# A nanobody interface on an Arabidopsis germin-like protein

A protein surface made of strands and loops, with nonpolar, polar and charged groups side by side, poses a problem of balance. A binder must displace water from it while compensating any polar groups that it buries. The site considered here, on germin-like protein subfamily 3 member 2 from Arabidopsis thaliana, was of this kind, and the binder was a nanobody (VHH). All structures and binding effects were model predictions, and experiments might show otherwise.

Target sequence: SDPDPIQDFCIPKPVTSPYHDHHFSTNLPCKNSSEVTTEDFVFSGLKTAGNFTETGFATVPVGPENFPGLNTLGISFVRADLKPGSINPPHYHPRATEVAHLVKGRVYSGFVDSNNKVYAKVMEEGEMMVYPKGLVHFQMNVGDVTATIVGGLNSQNPGIQKIPSVVFGSGINEELLMKAFGLSLKQIGTLKKRFDPVMSNEH

Starting nanobody: EVQLVESGGGLVQPGGSLTLSCAASGFTFKNYYSAWYRQAPGKKRELVAFIFELGFEIYMDSVKGRFTISRDNAKNSVYLQMNSLRAEDTAVYYCAAVRSGSDSYSWGQGTLVTVSS

Predicted structure:
């Protein structure tokens, strides 16, 4: 999914301008090898959960932005934590397959294939599940403790499309949505308000 | 406070059927997810069946096709219909409920199901 690397690694130079840093134009945007240290290849942020939303879902995304050693290496990671009864709603990664490992807890999870067939299981602690690139998948903690999932993705920038936000929070025309879902204008309006984007992620 | 009371447990022969009931007080099942768990002696408590607030049902493979979970929001109750019972289904069965984002389930006291020839 990502292009093959042409060198062992590329640790990005820090951004030095409020606009675009032009270090990409004539020189490689990588640190000089004398400036690279072991710490560029180590990330400690997966040791703890991220900040939980009000719905009990937390993530720690891991990519070149916070783990510079991953830059150009075609891999990223995510840690997700789910309180009991919480969900990671239906979503997909346009540019990557994900393999998730259930570190702790019990999670109902699955994906939907191109024939609209659901492949889902209650995952037990220690199990792994694959979510093929571009396919909608979901997770729900059906256990009695906070669940922890670590996922590896085969792109350093996998992208994400959260289905409720994409459909109701992106600005798709209301009449189109009414016809597509067979719903009234009031119902569509309620959904659009619920998933209206704030400065960050949807709720 | 939130209370869950299970009933309907008992002794039944293999191949038999039993219906468990769970009545809630101190809250309504609306906006809650509900589940049945079971714990056999010396084993960890395990999920049996889970029902979403709108009625979608999830079953563990060990009971799929034999057990049916249901809910009646008007009676503020959740049920587990157990058919084709096997000896390995012997356990204390617990009703549970959780609001999304809470730190833990609310649990009932449990009801014993014994499947013995």
């Amino acid at each position: 999914s990502d292009p093959d690397p042409i060198q062992d690694f590329c640790i990005p130079k820090p951004v030095t301008s409020p606009y675009h840093d032009h270090h990409f134009s004539t020189n490689l945007p990588c640190k000089n090898s004398s400036e690279v240290t072991t710490e560029d290849f180590v990330f400690s942020g997966l040791k703890t959960a991220g900040n939980f939303t009000e719905t009990g879902f937390a993530t720690v995304p891991v990519g070149p932005e916070n783990f510079p050693g991953l830059n150009t290496l075609g891999i990223s990671f995510v840690r997700a934590d789910l309180k009991p009864g919480s969900i990671n709603p239906p979503h997909y990664h346009p540019r990557a397959t994900e393999v998730a490992h259930l570190v702790k807890g019990r999670v109902y999870s699955g994906f939907v294939d191109s024939n609209n067939k659901v492949y889902a299981k209650v995952m037990e602690e220690g199990e792994m599940m694959v979510y093929p690139k571009g396919l909608v998948h979901f997770q729900m903690n059906v256990g009695d403790v906070t669940a922890t999932i670590v996922g590896g993705l085969n792109s350093q920038n996998p992208g994400i499309q959260k289905i409720p936000s994409v459909v109701f929070g992106s600005g798709i025309n209301e009449e189109l949505l009414m016809k597509a879902f067979g719903l009234s204008l009031k119902q569509i309006g309620t959904l659009k308000k619920r998933f209206d984007p704030v400065m960050s992620n949807e709720h | 406070e939130v209370q869950l009371v299970e009933s309907g447990g008992g002794l039944v022969q293999p191949g038999g059927s039993l219906t468990l009931s769970c009545a809630a007080s101190g809250f309504t099942f609306k906006n809650y997810y509900s589940a049945w768990y079971r714990q056999a002696p010396g084993k960890k408590r395990e999920l049996v069946a889970f029902i979403f607030e709108l009625g979608f049902e999830i079953y563990m493979d060990s009971v799929k096709g034999r057990f049916t979970i249901s809910r009646d929001n008007a009676k503020n109750s959740v049920y587990l219909q157990m058919n084709s019972l096997r000896a390995e289904d012997t356990a204390v069965y617990y009703c549970a409920a959780v609001r999304s984002g809470s730190d833990s389930y609310s649990w009932g006291q449990g009801t014993l199901v014994t499947v013995s020839s």

Residues were numbered sequentially along each chain, not by an antibody scheme. At each step a script changed residues of the baseline, the best nanobody up to that point.

## The CDR3 loop

Step 1 changed Gly101 to Glu and Asp103 to Phe, both in CDR3. The starting design had no reliable placement on the target, so the old residues had no assignable contacts. When the pair was introduced, predicted binding improved slightly, and the variant became the baseline. Phe103 lay against target Thr55, Gly56, Lys83 and Ser86, whereas Glu101 made no lasting contact. A flat ring plausibly suited the exposed backbone at the glycine and the hydrocarbon stem of the lysine, although this step did not separate the two changes.

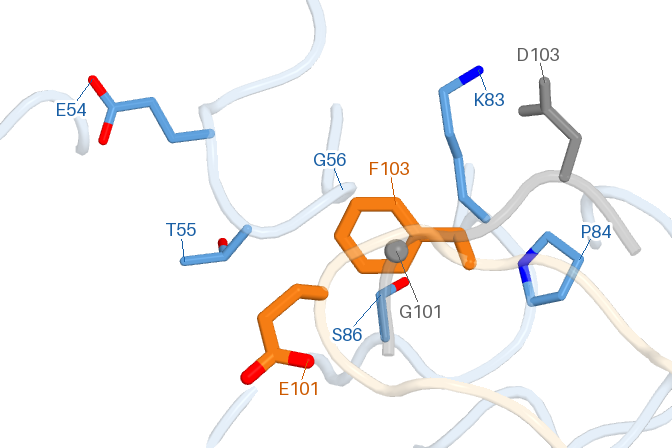
Asp103 to Phe and Gly101 to Glu near target Thr55, Gly56, Lys83 and Ser86, with the old binder laid onto the new pose, old side chains gray, new ones orange and target residues blue. In every panel, a dashed line is a polar contact in that particular model; the discussion ignores those that don't recur across predictions.

Step 2 considered Phe103 to Glu, replacing the ring that covered target Thr55, Gly56, Lys83 and Ser86. Relative to the baseline, computed affinity was lowered. The variant could not be placed reliably, which suggested that a possible charge pair with target Lys83 was a poor substitute for ring packing.

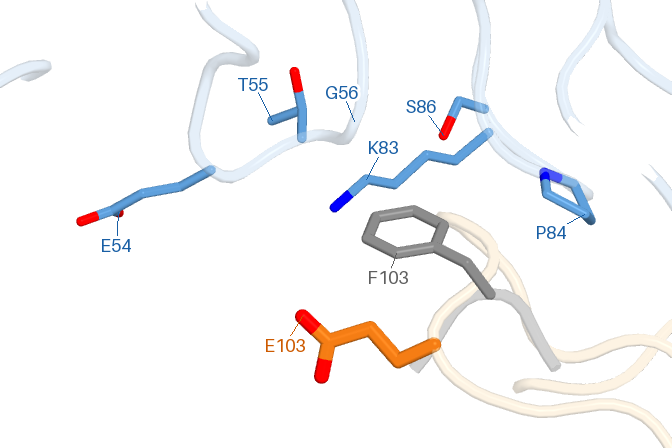
Phe103 to Glu beside target Glu54, Thr55, Gly56 and Lys83.

## The CDR2 face and neighbouring loops

Step 3 changed Phe50 to Val and Ile58 to Thr in CDR2. Phe50 had rested on target Met140 and Val142, and Ile58 on target Tyr108. With these changes, modelled binding came out weaker than for the baseline, and no dependable complex emerged. Both reduced the nonpolar surface offered to the target, so either could have been responsible.

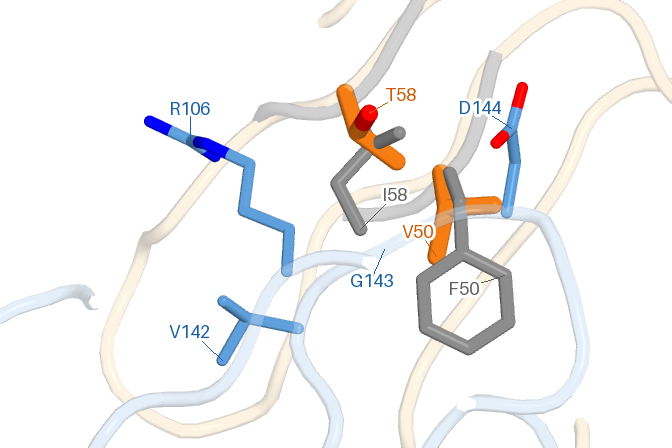
Phe50 to Val and Ile58 to Thr, with the binders superposed near target Arg106, Val142, Gly143 and Asp144.

Step 4 combined Tyr33 to Asn in CDR1 with Ile58 to Phe. Tyr33 had touched target Gly85 and Met140, and Ile58 had touched target Tyr108. For this variant, predicted affinity declined, and the binding geometry was uncertain. Asparagine may have covered the methionine poorly, or phenylalanine may have been too bulky beside the target tyrosine.

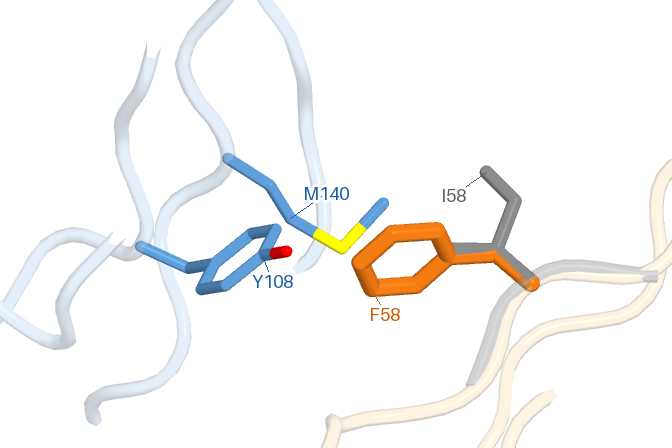
Ile58 to Phe, with the binders superposed near target Tyr108 and Met140.

Step 5 changed Phe103 to Tyr and Tyr105 to His. Phe103 had occupied the patch around target Gly56. Tyr105 had lain against target Pro84, Gly143 and Asp144 while hydrogen bonding to the backbone of target Val142 and Gly143. Computed affinity decreased relative to the baseline, and no pose was well defined. The added hydroxyl at 103 may have fitted badly, or the shorter histidine may have fallen short of the target backbone. Keeping a ring at both positions was evidently not sufficient.

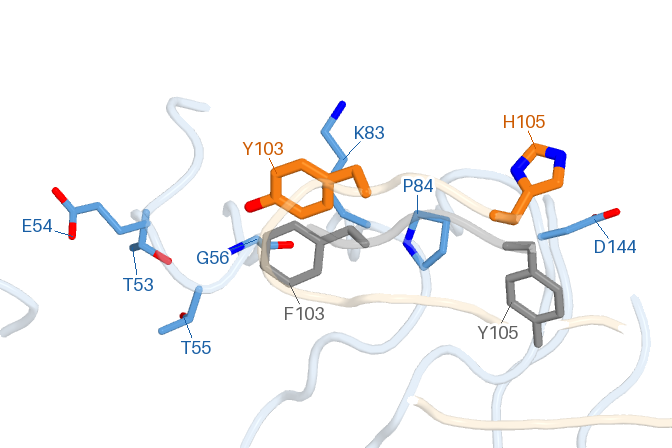
Phe103 to Tyr and Tyr105 to His beside target Thr55, Gly56, Lys83, Pro84 and Asp144.

Step 6 changed Phe103 to Asp, restoring the starting residue where the ring had met target Thr55, Gly56, Lys83 and Ser86. When this change entered the baseline, predicted binding was weakened, and the placement became unreliable. Because Glu101 was retained, the comparison showed that phenylalanine was favored over aspartate in its own right, probably for its packing.

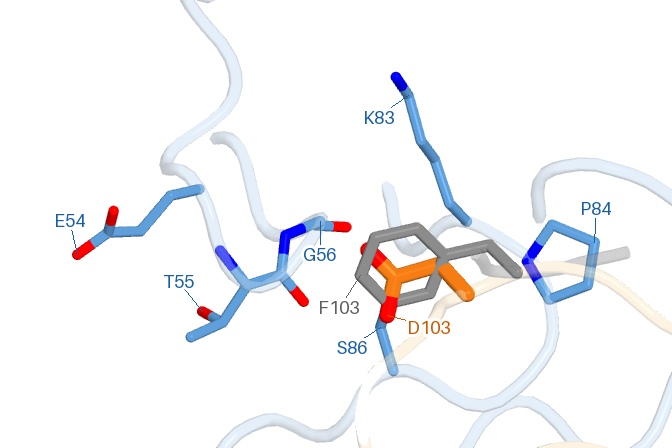
Phe103 to Asp beside target Thr55, Gly56, Lys83 and Ser86.

Step 7 considered Ile58 to Thr alone, at the contact with target Tyr108. Relative to the baseline, modelled affinity was lowered, and contacts could not be assigned. Threonine is branched like isoleucine but smaller and more polar, so the target ring seemed to prefer the larger aliphatic partner. This change could have accounted for the loss in step 3 without any contribution from Val50.

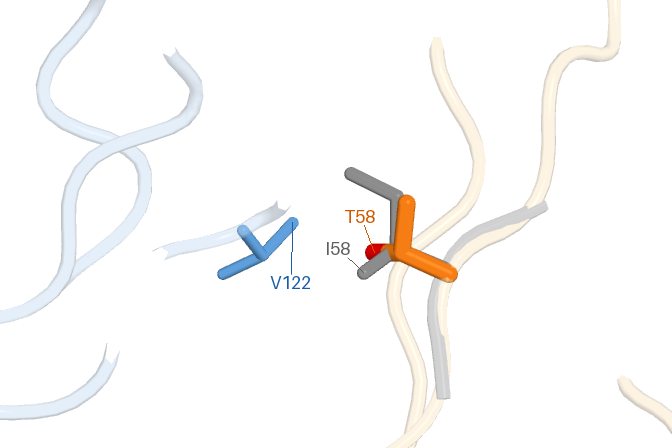
Ile58 to Thr, with the binders superposed near target Val122.

Step 8 paired Phe50 to Val with Tyr105 to Asn. The former ring had covered target Met140 and Val142, and the latter had engaged target Pro84 and the loop from Val142 to Asp144. With both replaced, predicted binding came out weaker than for the baseline. No trustworthy pose remained, perhaps because the shorter side chains left this part of the target uncovered.

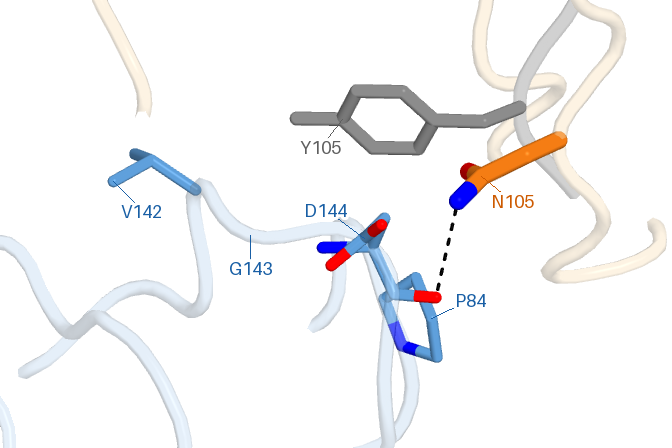
Tyr105 to Asn beside target Pro84, Val142, Gly143 and Asp144.

## Around target Pro84 and Gly85

Step 9 changed Tyr33 to His and Ser102 to Ala. Tyr33 had contacted target Gly85 and Met140, while Ser102 had no persistent partner on the target. For this variant, computed affinity improved, and both changes were carried forward. His33 kept the contact with target Met140 but not Gly85, Ala102 made no steady contact, and binder Phe103 lost its contact with target Ser86. The contacts did not explain the gain, and neither change could be credited alone.

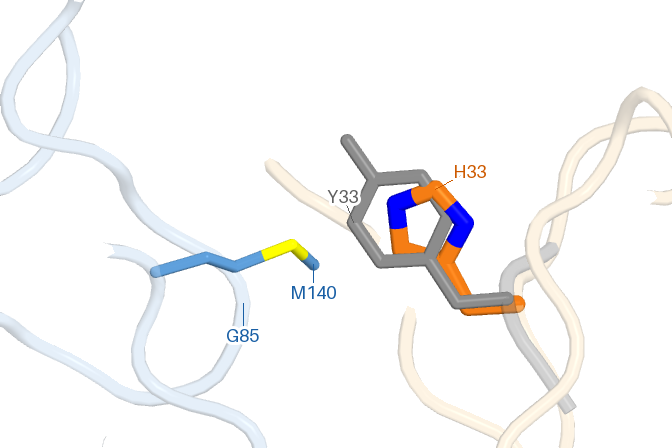
Tyr33 to His beside target Gly85 and Met140.

Step 10 changed Val98 to Phe in CDR3, where the valine had touched target Pro84. The variant's predicted affinity roughly matched that of the baseline, which was retained. Phe98 reached target Gly85 as well as Pro84, and binder Phe56, Ile58 and Met60 gained contacts with target Tyr108, Val122 and Arg106, respectively. However, binder Tyr105 no longer lay against target Pro84, Gly143 or Asp144. The larger residue appeared to redistribute packing without a net benefit.

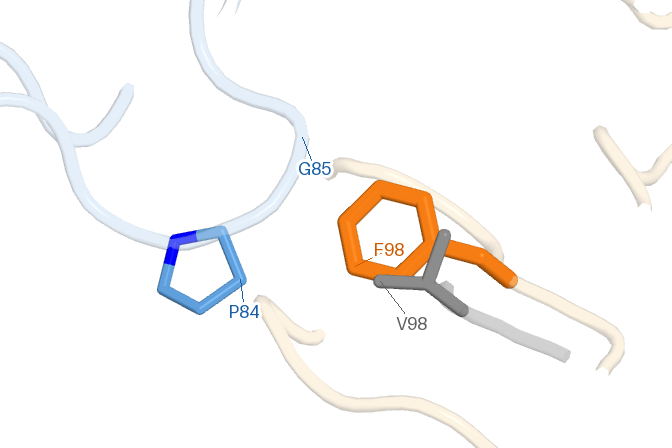
Val98 to Phe beside target Pro84 and Gly85.

Step 11 changed His33 to Tyr and Phe103 to Asp. His33 had touched target Met140, and Phe103 had covered target Thr55, Gly56 and Lys83. When these reversions were introduced, modelled binding was greatly weakened, with no reliable pose. Aspartate at 103 had already been unfavorable alone, and the return of tyrosine may have added to the loss.

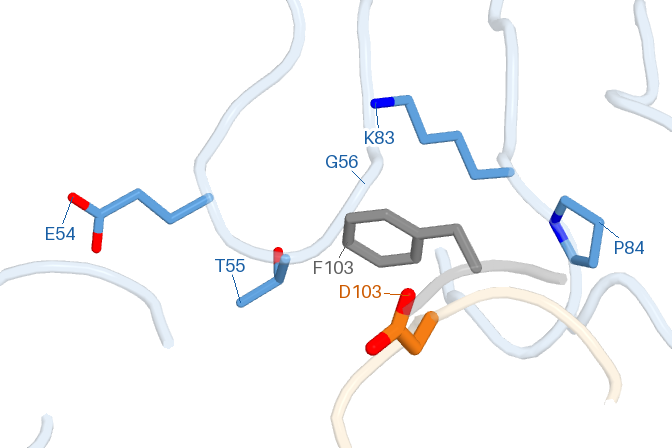
Phe103 to Asp beside target Glu54, Thr55, Gly56 and Lys83.

Step 12 considered Val98 to Glu, at the contact with target Pro84, together with Phe103 to Gln, at target Thr55, Gly56 and Lys83. Relative to the baseline, predicted affinity was sharply lowered, and the binder had no settled position. Both changes put strongly hydrated groups where nonpolar ones had packed, which probably made burial more costly.

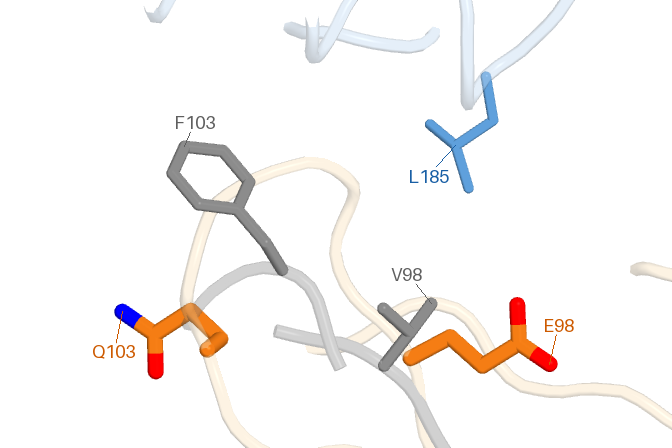
Val98 to Glu and Phe103 to Gln, with the binders superposed and target Leu185 drawn.

## The surface at target Tyr108 and Met140

Step 13 changed Phe56 to Gln in CDR2 and Phe103 to Leu. Phe56 had only grazed target Tyr108, whereas Phe103 had rested on target Thr55, Gly56 and Lys83. With this pair, computed binding came out far weaker than for the baseline, and the complex was poorly defined. Leucine may have lacked the flat face suited to the patch, but an effect of Gln56 could not be excluded.

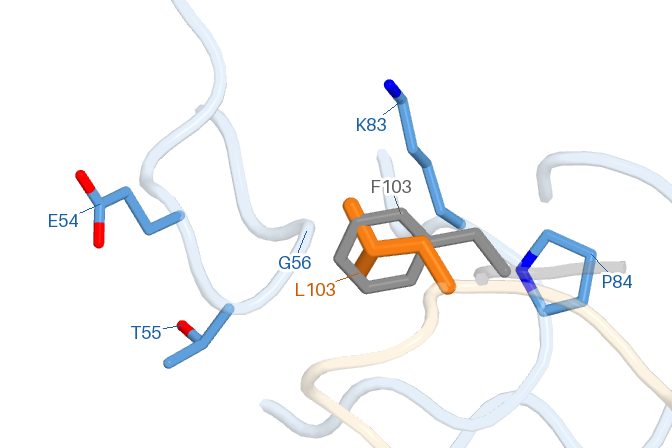
Phe103 to Leu beside target Thr55, Gly56 and Lys83.

Step 14 changed Phe52 to Leu and Ile58 to Tyr, at the CDR2 contacts with target Met140 and Tyr108, respectively. For this variant, predicted affinity declined steeply, and no credible pose was obtained. As in step 4, a ring at 58 may have crowded the target tyrosine, although neither step tested that change alone.

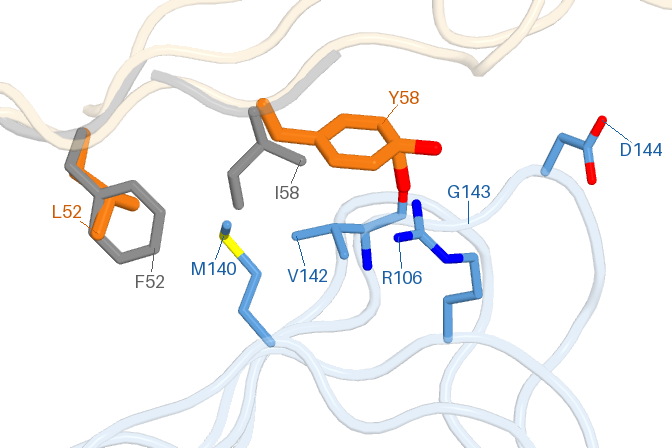
Phe52 to Leu and Ile58 to Tyr, with the binders superposed near target Arg106, Met140 and Val142.

Step 15 changed only Phe52 to Met, where the ring had leaned on target Met140. Modelled affinity increased relative to the baseline, and this variant replaced it. Met52 preserved that contact, binder Phe56 now packed against target Tyr108, and binder Asp61 formed a salt bridge with target Lys121. The flexible, unbranched side chain may have let CDR2 and the adjoining framework settle closer to the target.

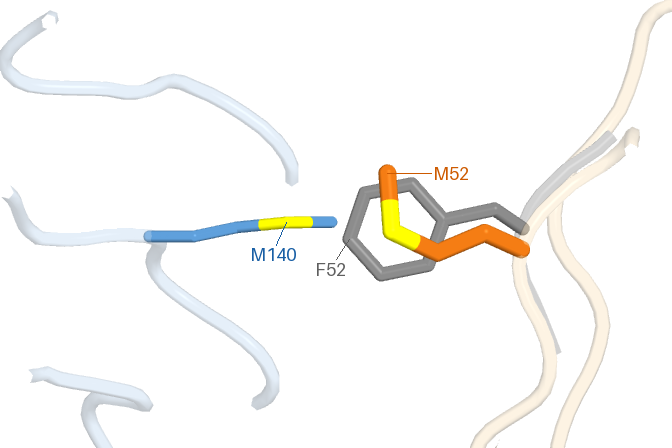
Phe52 to Met beside target Met140.

## Contacts across the binding loops

Step 16 changed His33 to Tyr and Phe103 to Ser. His33 had touched target Met140, and in this baseline Phe103 had reached target Ser86 as well as Thr55, Gly56 and Lys83. When both changes were introduced, predicted binding was greatly weakened. Tyr33 contacted target Gly85 and Met140, but Ser103 touched only target Lys83. Binder Tyr37 gained packing against target Gly143 and Asp144 and a hydrogen bond to the Gly143 backbone. Binder Tyr105 lost its hydrogen bond to target Val142 and its packing on Gly143, and the bridge from binder Asp61 to target Lys121 disappeared. Serine was probably too small for the patch, and the contacts gained elsewhere did not compensate.

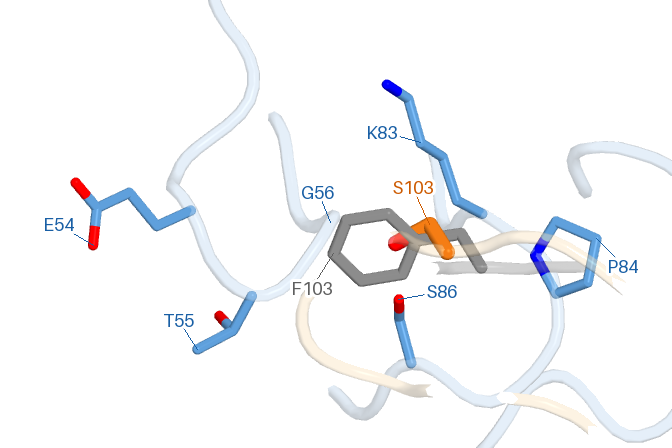
Phe103 to Ser beside target Thr55, Gly56, Lys83 and Ser86.

Step 17 considered Met52 to Leu, at target Met140, with Phe103 to Asp, at the patch around target Gly56. Relative to the baseline, computed affinity was lowered. Leu52 still touched target Met140, while Asp103 contacted only target Lys83, forming a salt bridge. Target Asp144 gained a salt bridge with binder Arg45 and packing from binder Tyr37, and binder Val98 met target Pro84, but the bridge from binder Asp61 was lost. The new charge pairs, which must compete with water, apparently did not repay the interactions given up.

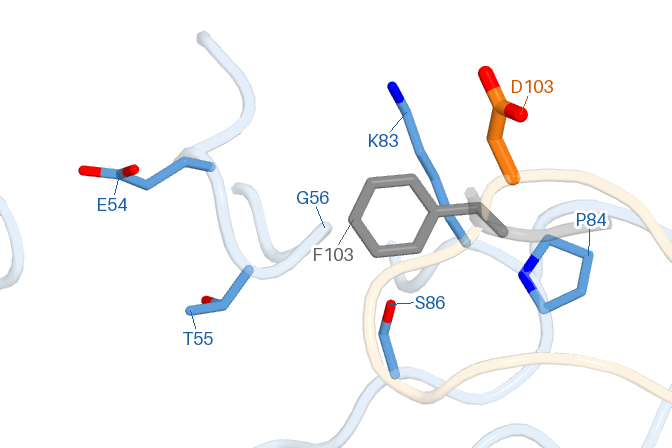
Phe103 to Asp beside target Gly56, Lys83, Pro84 and Ser86.

Step 18 changed His33 to Phe and Phe56 to Tyr, at the contacts with target Met140 and Tyr108, respectively. With these changes, modelled binding came out weaker than for the baseline. Phe33 touched target Gly85 and Met140, and Tyr56 hydrogen bonded to target Tyr108. Binder Met60 and Asp61, however, lost their respective contacts with target Glu124 and Lys121. Either larger side chain might have shifted the framework edge away from the target.

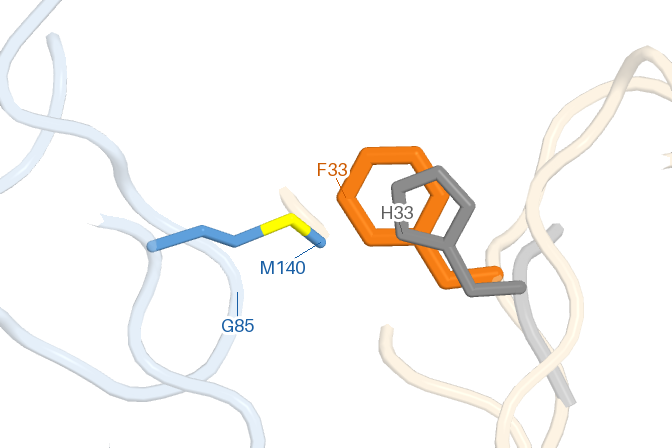
His33 to Phe beside target Gly85 and Met140.

Step 19 changed Phe103 to Asp and Tyr105 to Ala. Phe103 had covered the patch around target Gly56, and Tyr105 had engaged target Pro84 and the loop from Val142 to Asp144. For this variant, predicted affinity declined greatly, and no dependable placement was found. Losing both rings and the tyrosine hydroxyl probably left CDR3 with little hold on the target.

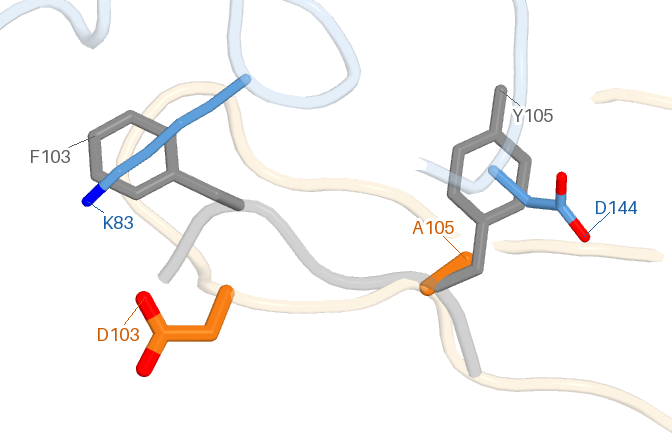
Phe103 to Asp and Tyr105 to Ala, with the binders superposed near target Lys83 and Asp144.

## The interface as a whole

The best design was that of step 15, which carried Tyr33 to His, Phe52 to Met, Gly101 to Glu, Ser102 to Ala and Asp103 to Phe. Its predicted binding was far better than that of the starting design, and its interface was modelled with moderate confidence.

Final nanobody: EVQLVESGGGLVQPGGSLTLSCAASGFTFKNYHSAWYRQAPGKKRELVAFIMELGFEIYMDSVKGRFTISRDNAKNSVYLQMNSLRAEDTAVYYCAAVRSEAFSYSWGQGTLVTVSS

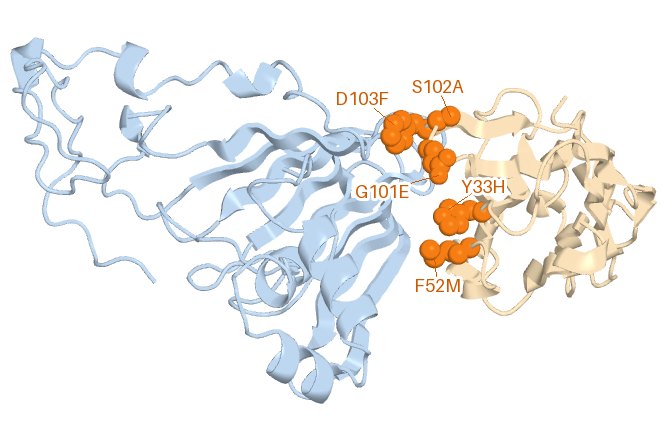
The whole final complex, with the target pale blue, the binder pale orange and the side chains that differ from the start as orange spheres.

In CDR3, the predictions favored phenylalanine at 103, lying over target Thr55, Gly56, Lys83 and Ser86. Acidic residues there were unfavorable on their own despite the nearby lysine, and Tyr, Gln, Leu and Ser each fared poorly in combination with another change. Tyrosine at 105 combined packing with hydrogen bonds to the target backbone at Val142 and Gly143. Every variant lacking it fared worse, although it was never replaced alone.

Over target Met140 and Val142, the favored binder offered Phe50, a flexible Met52 and a compact His33, whose advantage was never isolated. Target Tyr108 was best served by aliphatic Ile58, with Phe56 alongside. The binder's framework completed the interface, with Tyr37 and Leu47 at target Val142, Trp107 at target Asp144, Met60 at target Val122 and Glu124, and Asp61 paired with target Lys121. The predictions thus favored closely fitted, largely nonpolar packing supported by backbone hydrogen bonds. They argued against small or charged replacements for the CDR3 rings, against a polar residue and possibly a bulky one at 58, and against added bulk that gained contacts in one place at the expense of another.